# Nanobody design against a pigeon pea gag domain protein

The target is a retrotransposon gag domain-containing protein from pigeon pea, Cajanus cajan. The site is a mostly helical surface, with adjoining loops, that mixes acidic, polar and hydrophobic side chains.

Target sequence: MTLEKFDGTTDPEEHLDAFVTQISLYTDDEAIMCKVFPTSLRGPALNWFTRLPPGSVDSFTTLSSRFVIQFATSRPHQLTSIALINIRQEKKESLRTFMERFGKMTLSIRNLDPAVAMHHLTTALRGF

Starting binder, a 123-residue nanobody: QVQLQESGGGLVQAGGSLRVSCAASGRGFNLMLVAWFRQAPGKEREFLAAMTFLGRTDYGDSVRGRFTISRDYAKNSVDLQLDGLRPEDTAVYYCAAAFGARIRRSPSEYEYWGQGTQVTVSS

This is the structural model for those sequences.
């Protein structure tokens, strides 16, 4: 089973979809799926799984629901362009690191006009 | 292996309602993405609605607000409530399924198909 391990930083529904799609080639037994699922996890996501109370998950559907709920905040958050007003390059922040942070925020904003984004970017950089 | 059978099609007057049902037999249906498509003569299959095994839903633009998908895990069935029917809704309605947790809109992404049920809407 060739699946990128999930660490809690990407879309949990995309990970779950990939897992179910691949495991279905081998089994539809929910008990087996529950036993295999943690092998697709690493870091904080694996820690979450190992901390589940014994007996608290009685089906793969239940495990899947808890997994999605637990990591739902990893999905892109919808923001308005007004959120760009408060973003500034920090004193110890390299330009590269700031551009990554700014780029991630702009991707979260629905219907963002590129000219508006460029305006805010230039304003944010003046705060050396 | 999953087998799907649609029912509930028929003749209905414009503005009317109809419920089509997709009954499933076989193991694994409770872990499947289930969708409804329709096909009128000479047209490609059109996506209508889908529901993942965790209950996430999506609808085609032409039917959003008029059609409602629902799932009964105990009965291994998925229904589509068709409201506000128009003559242009006349088509063969198909149930389809695949393993997955995200919505798929393309017919090529579905592994299991029913035989279809005819819905005819008269003016």
């Amino acid at each position: 089973m060739t699946l990128e391990k999930f660490d809690g930083t990407t879309d949990p529904e995309e990970h779950l979809d990939a897992f179910v799609t691949q495991i279905s080639l081998y089994t539809d037994d929910e008990a087996i799926m529950c036993k295999v699922f943690p092998t697709s996890l690493r870091g904080p996501a694996l820690n979450w799984f190992t901390r589940l109370p014994p007996g608290s998950v009685d089906s793969f559907t239940t495990l899947s629901s808890r997994f999605v709920i637990q990591f739902a905040t990893s999905r892109p958050h919808q923001l308005t362009s007004i959120a760009l007003i408060n973003i500034r390059q920090e004193k110890k922040e390299s330009l590269r690191t700031f551009m990554e942070r700014f780029g991630k925020m702009t991707l979260s904003i629905r219907n963002l006009d590129p000219a508006v984004a460029m305006h805010h970017l230039t304003t944010a950089l003046r705060g050396f | 292996q999953v087998q799907l059978q649609e029912s509930g099609g028929g003749l209905v007057q414009a503005g009317g309602s109809l419920r089509v049902s997709c009954a499933a037999s076989g193991r694994g249906f409770n872990l499947m993405l289930v969708a409804w498509f329709r096909q009128a003569p000479g047209k490609e299959r059109e996506f209508l609605a889908a529901m993942t095994f965790l209950g996430r839903t999506d609808y085609g633009d032409s039917v959003r607000g008029r059609f409602t998908i629902s799932r009964d895990y105990a009965k291994n069935s998925v229904d589509l409530q068709l409201d506000g029917l128009r003559p242009e809704d006349t088509a063969v309605y198909y149930c389809a399924a695949a393993f997955g947790a995200r919505i798929r809109r393309s017919p090529s992404e579905y592994e299991y198909w029913g035989q279809g049920t005819q819905v005819t809407v008269s003016s």

None of these binders has been made or tested, so all structures and binding effects are predictions. Numbering is sequential along each chain and follows no antibody scheme. Each round changes the best design so far in its binding loops, CDR1, CDR2 and CDR3.

## Round 1: F to L at position 99

In which direction does predicted binding move with F to L at position 99?

Result: Downward. In CDR3, F99 rests against target V20 and S24, while leucine reaches only V20. Binder F53 also loses target V20, although binder R102 gains a salt bridge to target D17. The lost packing may outweigh that gain, and F99 stays.

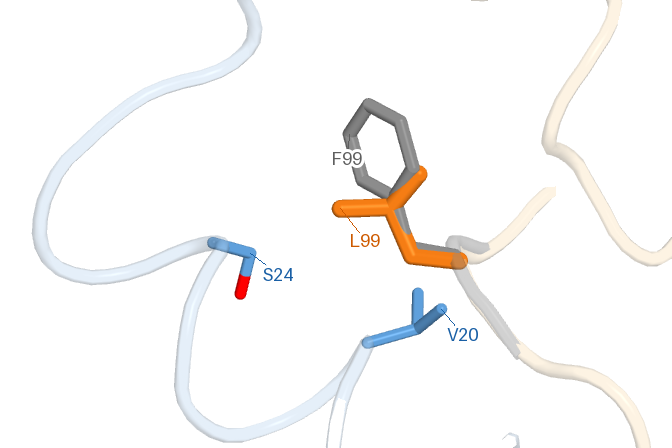
F to L at position 99 beside target V20 and S24, with the old side chain gray, the new one orange and target residues blue. Only one of the repeated predictions is pictured each time, with dashes for its possible hydrogen bonds; a bond that most other predictions lack is treated as absent in the text.

## Round 2: F to N at position 53

Is predicted binding lower or higher after F to N at position 53?

Result: Much lower. The F53 ring in CDR2 lies against target V20 and S64. With asparagine, the binder cannot be placed reliably. A small polar amide probably cannot replace the ring's hydrophobic surface, and F53 is kept.

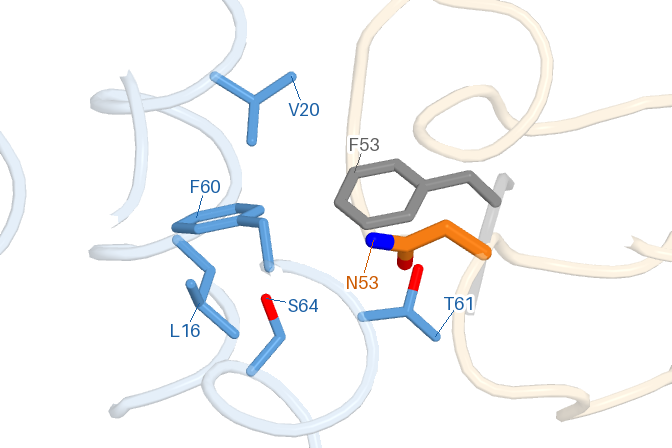
F to N at position 53, with target L16, V20, F60, T61 and S64.

## Round 3: G to E at position 28

What is the expected effect on affinity of G to E at position 28?

Result: Predicted affinity decreases. Binder G28 in CDR1 only grazes target D28. Glutamate presses a negative charge against that aspartate, and binder R27 loses its packing and salt bridge there. Repulsion is the likely cause, and glycine remains.

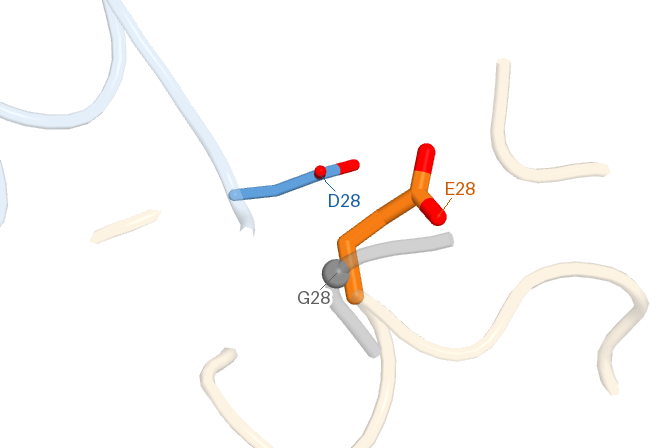
G to E at binder position 28, with target D28.

## Round 4: L to G at position 54, F to W at 99, G to A at 100

In predicted binding, are these three changes together an improvement or a regression?

Result: A large regression. Beforehand, L54 in CDR2 touches target S64. In CDR3, F99 meets target V20 and S24, and G100 skims target D17, V20 and T21. The variant has no dependable bound arrangement, and no single change can be blamed. All three are discarded.

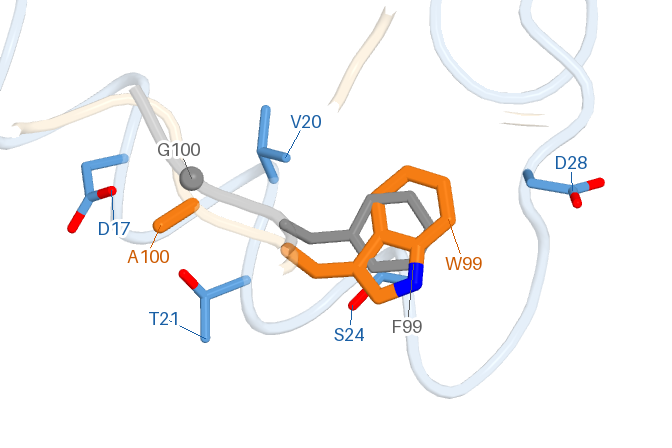
F to W at position 99 and G to A at 100, overlaid on the earlier pose with target D17, V20, T21, S24 and D28.

## Round 5: G to R at position 100

Where does G to R at position 100 stand against the best design so far in predicted binding?

Result: Ahead. Where glycine in CDR3 hardly reaches the target, arginine forms a salt bridge with target D17 and a hydrogen bond with target T21. Its long, positive side chain appears to suit this acidic, polar patch. R100 is carried forward.

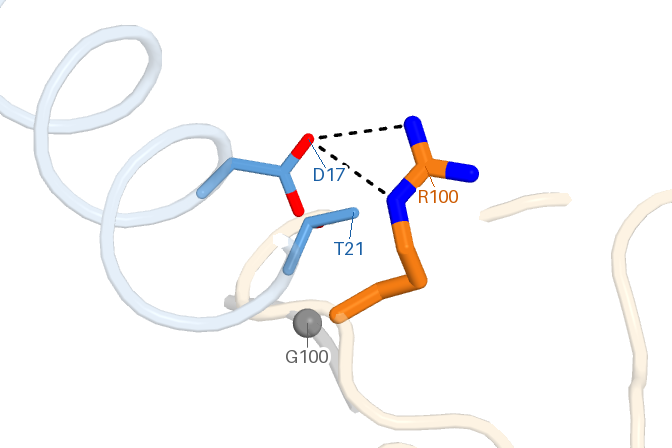
G to R at position 100, with target D17 and T21.

## Round 6: L to Q at position 54

Suppose L to Q is introduced at position 54. Is binding predicted to drop?

Result: Yes, it is predicted to drop sharply. L54 in CDR2 now nestles against target S64, S65 and I82. Glutamine trades this packing for hydrogen bonds to the backbone and side chain of target S64. These may not repay the lost packing and the cost of pulling an amide out of water. L54 stays.

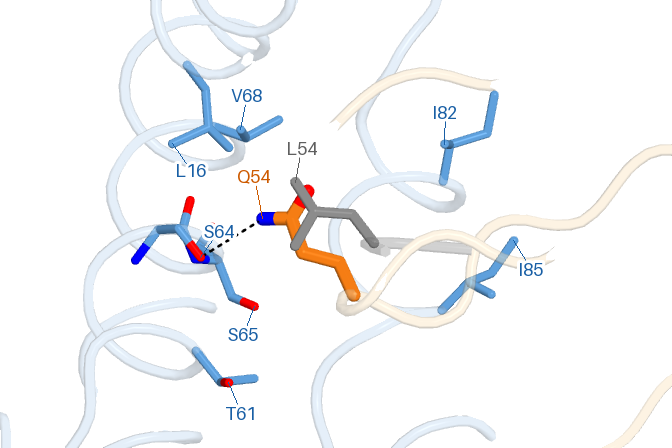
L to Q at position 54, with target residues including S64, S65 and I82.

## Round 7: M to L at position 51, A to V at 98, F to Y at 99

Which way does predicted binding move with these three changes?

Result: Upward. Position 51 in CDR2 gives up its contact with target V116, and position 98 in CDR3 has no lasting target contact before or after. Y99 keeps target S24 but, in this model, lacks F99's packing against target V20 and backbone hydrogen bond to target T21.

Elsewhere, binder N30 gains a hydrogen bond to target E30, and binder R100 settles against target T21. The loops may sit differently, but no one change can take the credit. All three are carried forward.

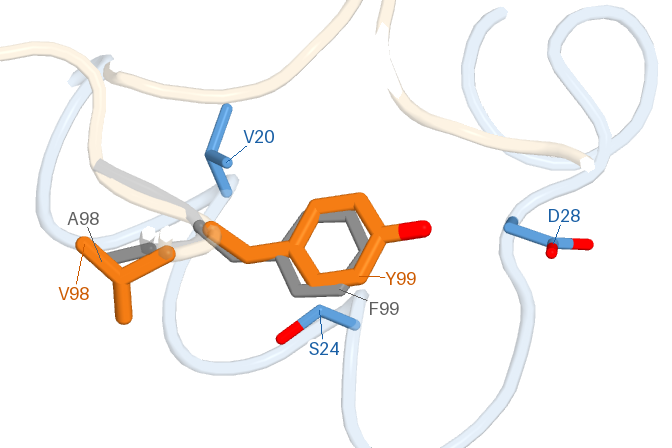
F to Y at position 99 and A to V at 98, with target V20, S24 and D28.

## Round 8: L to V at position 31

Is modelled binding lower or higher after L to V at position 31?

Result: Higher. L31 in CDR1 touches target E30 and M33. Valine keeps both and adds target F60, although binder N30 loses its hydrogen bond to target E30. The shorter, branched side chain seems to fit this largely hydrophobic spot more closely. V31 joins the best design so far.

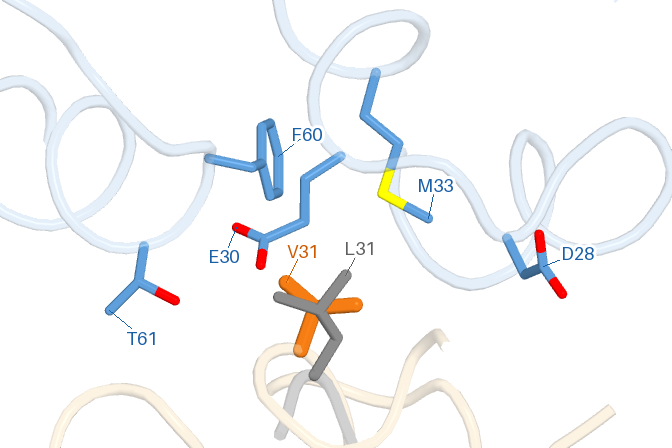
L to V at position 31, with target residues including E30, M33 and F60.

## Round 9: Y to F at position 99

How does Y to F at position 99 affect computed affinity?

Result: It has no discernible effect. In the current model, Y99 lies against target V20 and S24. Phenylalanine keeps these and adds target D28 and M33, while binder R27 loses a salt bridge to target D29. The gains and loss may cancel, leaving the hydroxyl dispensable. Y99 is retained.

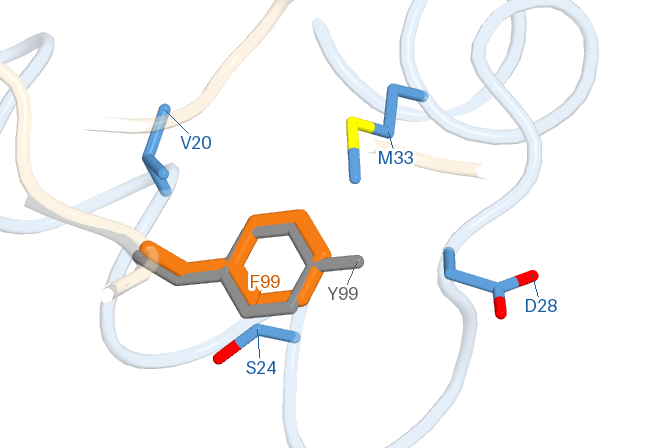
Y to F at position 99, with target V20, S24, D28 and M33.

## Round 10: Y to K at position 99

For predicted binding, is Y to K at position 99 an improvement or a regression?

Result: A regression. Lysine keeps target S24, loses V20, and gains contact with target D28 and a hydrogen bond to the target's T27 backbone. The contacts alone do not explain the decline, though partly burying a charge may be costly. Y99 stays.

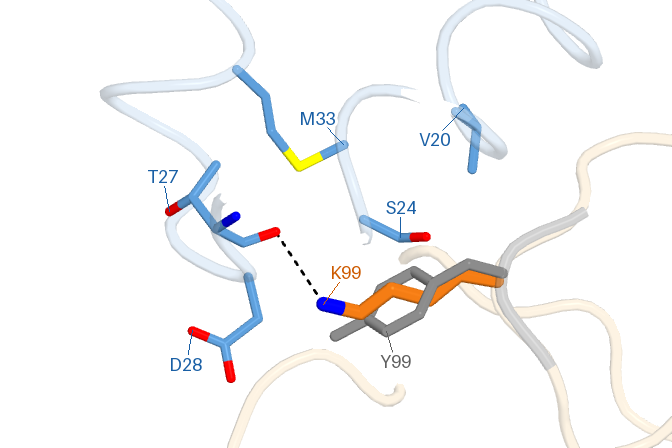
Y to K at position 99, with target V20, S24, T27, D28 and M33.

## Round 11: R to K at position 27

Where does R to K at position 27 leave predicted binding relative to the best design so far?

Result: Level with it. R27 in CDR1 lies against target D28 and D29 and forms salt bridges with both. Lysine touches D28 and bridges only to D29, and binder R102 loses its salt bridge to target E14. Either positive side chain seems adequate beside this acidic loop. R27 remains.

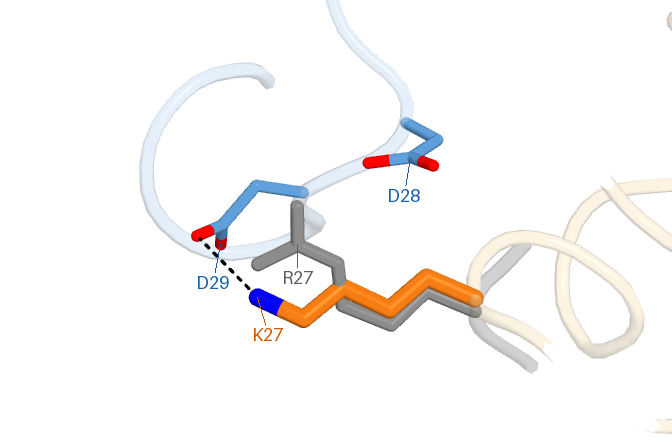
R to K at position 27, with target D28 and D29.

## Round 12: R to S at position 56

Assume R to S is introduced at position 56. Is binding predicted to drop?

Result: No, it is predicted to stay level. R56 in CDR2 touches target E13 and forms a salt bridge with it, whereas serine makes no persistent contact. That bridge apparently adds little, perhaps because water competes for the charges. The change is not adopted.

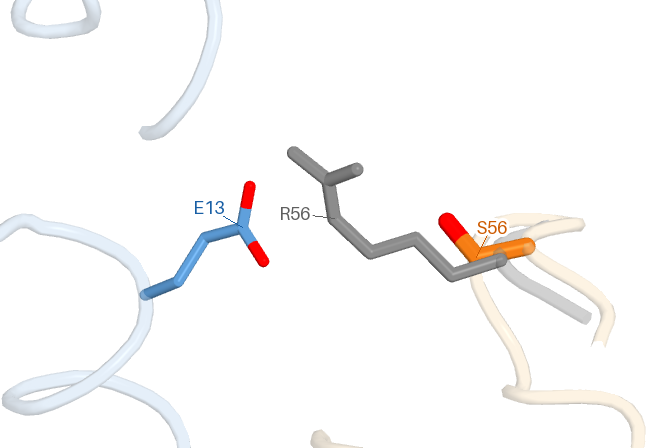
R to S at position 56, with target E13.

## Round 13: V to L at position 31, F to I at 53, Y to F at 99

In which direction does computed binding move with these three changes?

Result: Steeply downward. L31 keeps target E30, M33 and F60, and F99 keeps target V20 and S24. Where F53 sits against target V20, F60 and S64, isoleucine only brushes the patch. Binder L54 gains target E13 and V68, while binder R102 loses packing against target E14.

Removing the ring at 53 is a plausible cause, consistent with round 2, but it is not isolated here, and the variant also reverses round 8's favorable change. None of the three is kept.

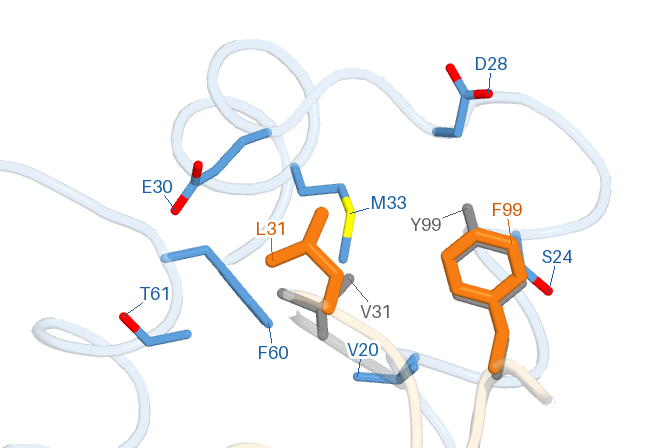
V to L at position 31 and Y to F at 99, with target residues including V20, S24, E30, M33 and F60.

## Round 14: Y to N at position 99

Is expected binding lower or higher after Y to N at position 99?

Result: Neither; it is essentially the same. Asparagine holds on to target S24 and lets go of V20. In this design, then, position 99 appears to need neither a ring nor contact with target V20. Y99 remains.

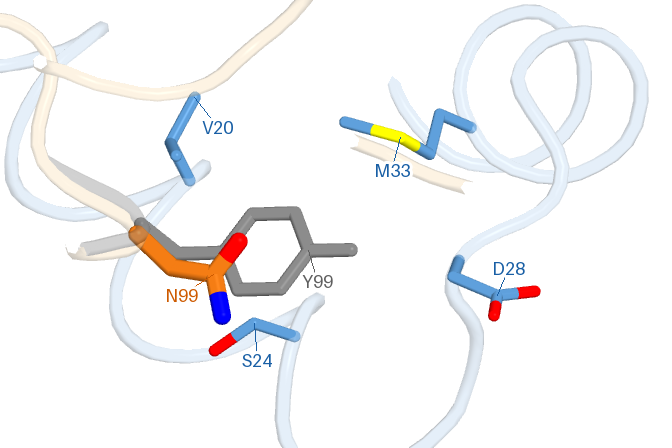
Y to N at position 99, with target V20, S24, D28 and M33.

## Round 15: F to W at position 53

What does F to W at position 53 do to predicted affinity?

Result: Nothing discernible. Phenylalanine covers target V20, F60 and S64, while tryptophan rests on target V20 and T61 and forms a hydrogen bond with target S64. The patch seems to accept either aromatic side chain. F53 stays.

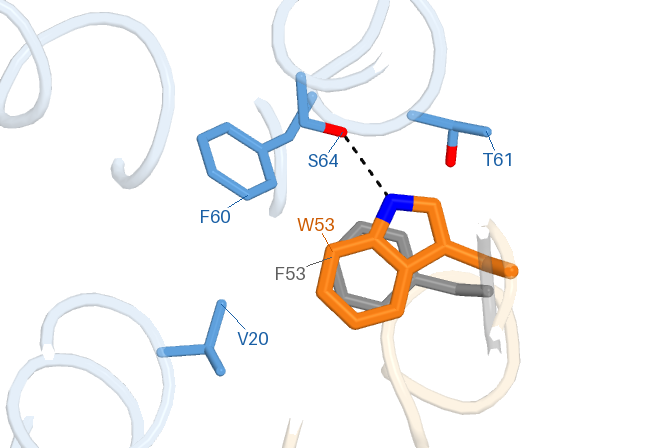
F to W at position 53, with target V20, F60, T61 and S64.

## The resulting design

The overall best comes from round 8 and is predicted to bind far better than the start. It carries L to V at position 31, M to L at 51, A to V at 98, F to Y at 99 and G to R at 100.

Final sequence: QVQLQESGGGLVQAGGSLRVSCAASGRGFNVMLVAWFRQAPGKEREFLAALTFLGRTDYGDSVRGRFTISRDYAKNSVDLQLDGLRPEDTAVYYCAAVYRARIRRSPSEYEYWGQGTQVTVSS

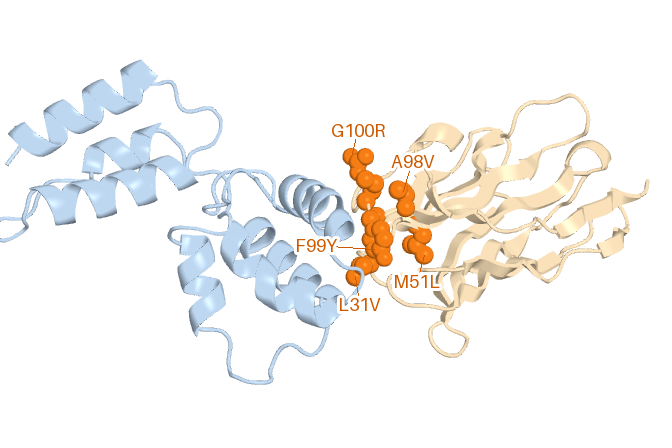
The final complex, with the target pale blue, the binder pale orange and side chains that differ from the start as orange spheres.

## What this target wants

The predictions favor a positively charged CDR3. Binder R100 and R104 pair with target D17, binder R102 pairs with target D11 and E14, and the backbones of binder A101 and R102 form hydrogen bonds with target D17. Of these positions, only 100 is varied. In CDR1, arginine or lysine at 27 suits the target's D28 and D29 loop, while the charge at binder position 56 looks optional.

For packing, the predictions favor valine at binder position 31, an aromatic ring at 53 and leucine at 54. Position 99 accepts tyrosine, phenylalanine or asparagine, all touching target S24. Binder L51 and V98 are supported only as part of a combined change.

The models argue against glutamate at binder position 28, loss of the ring at 53, glutamine at 54, and leucine or lysine at 99.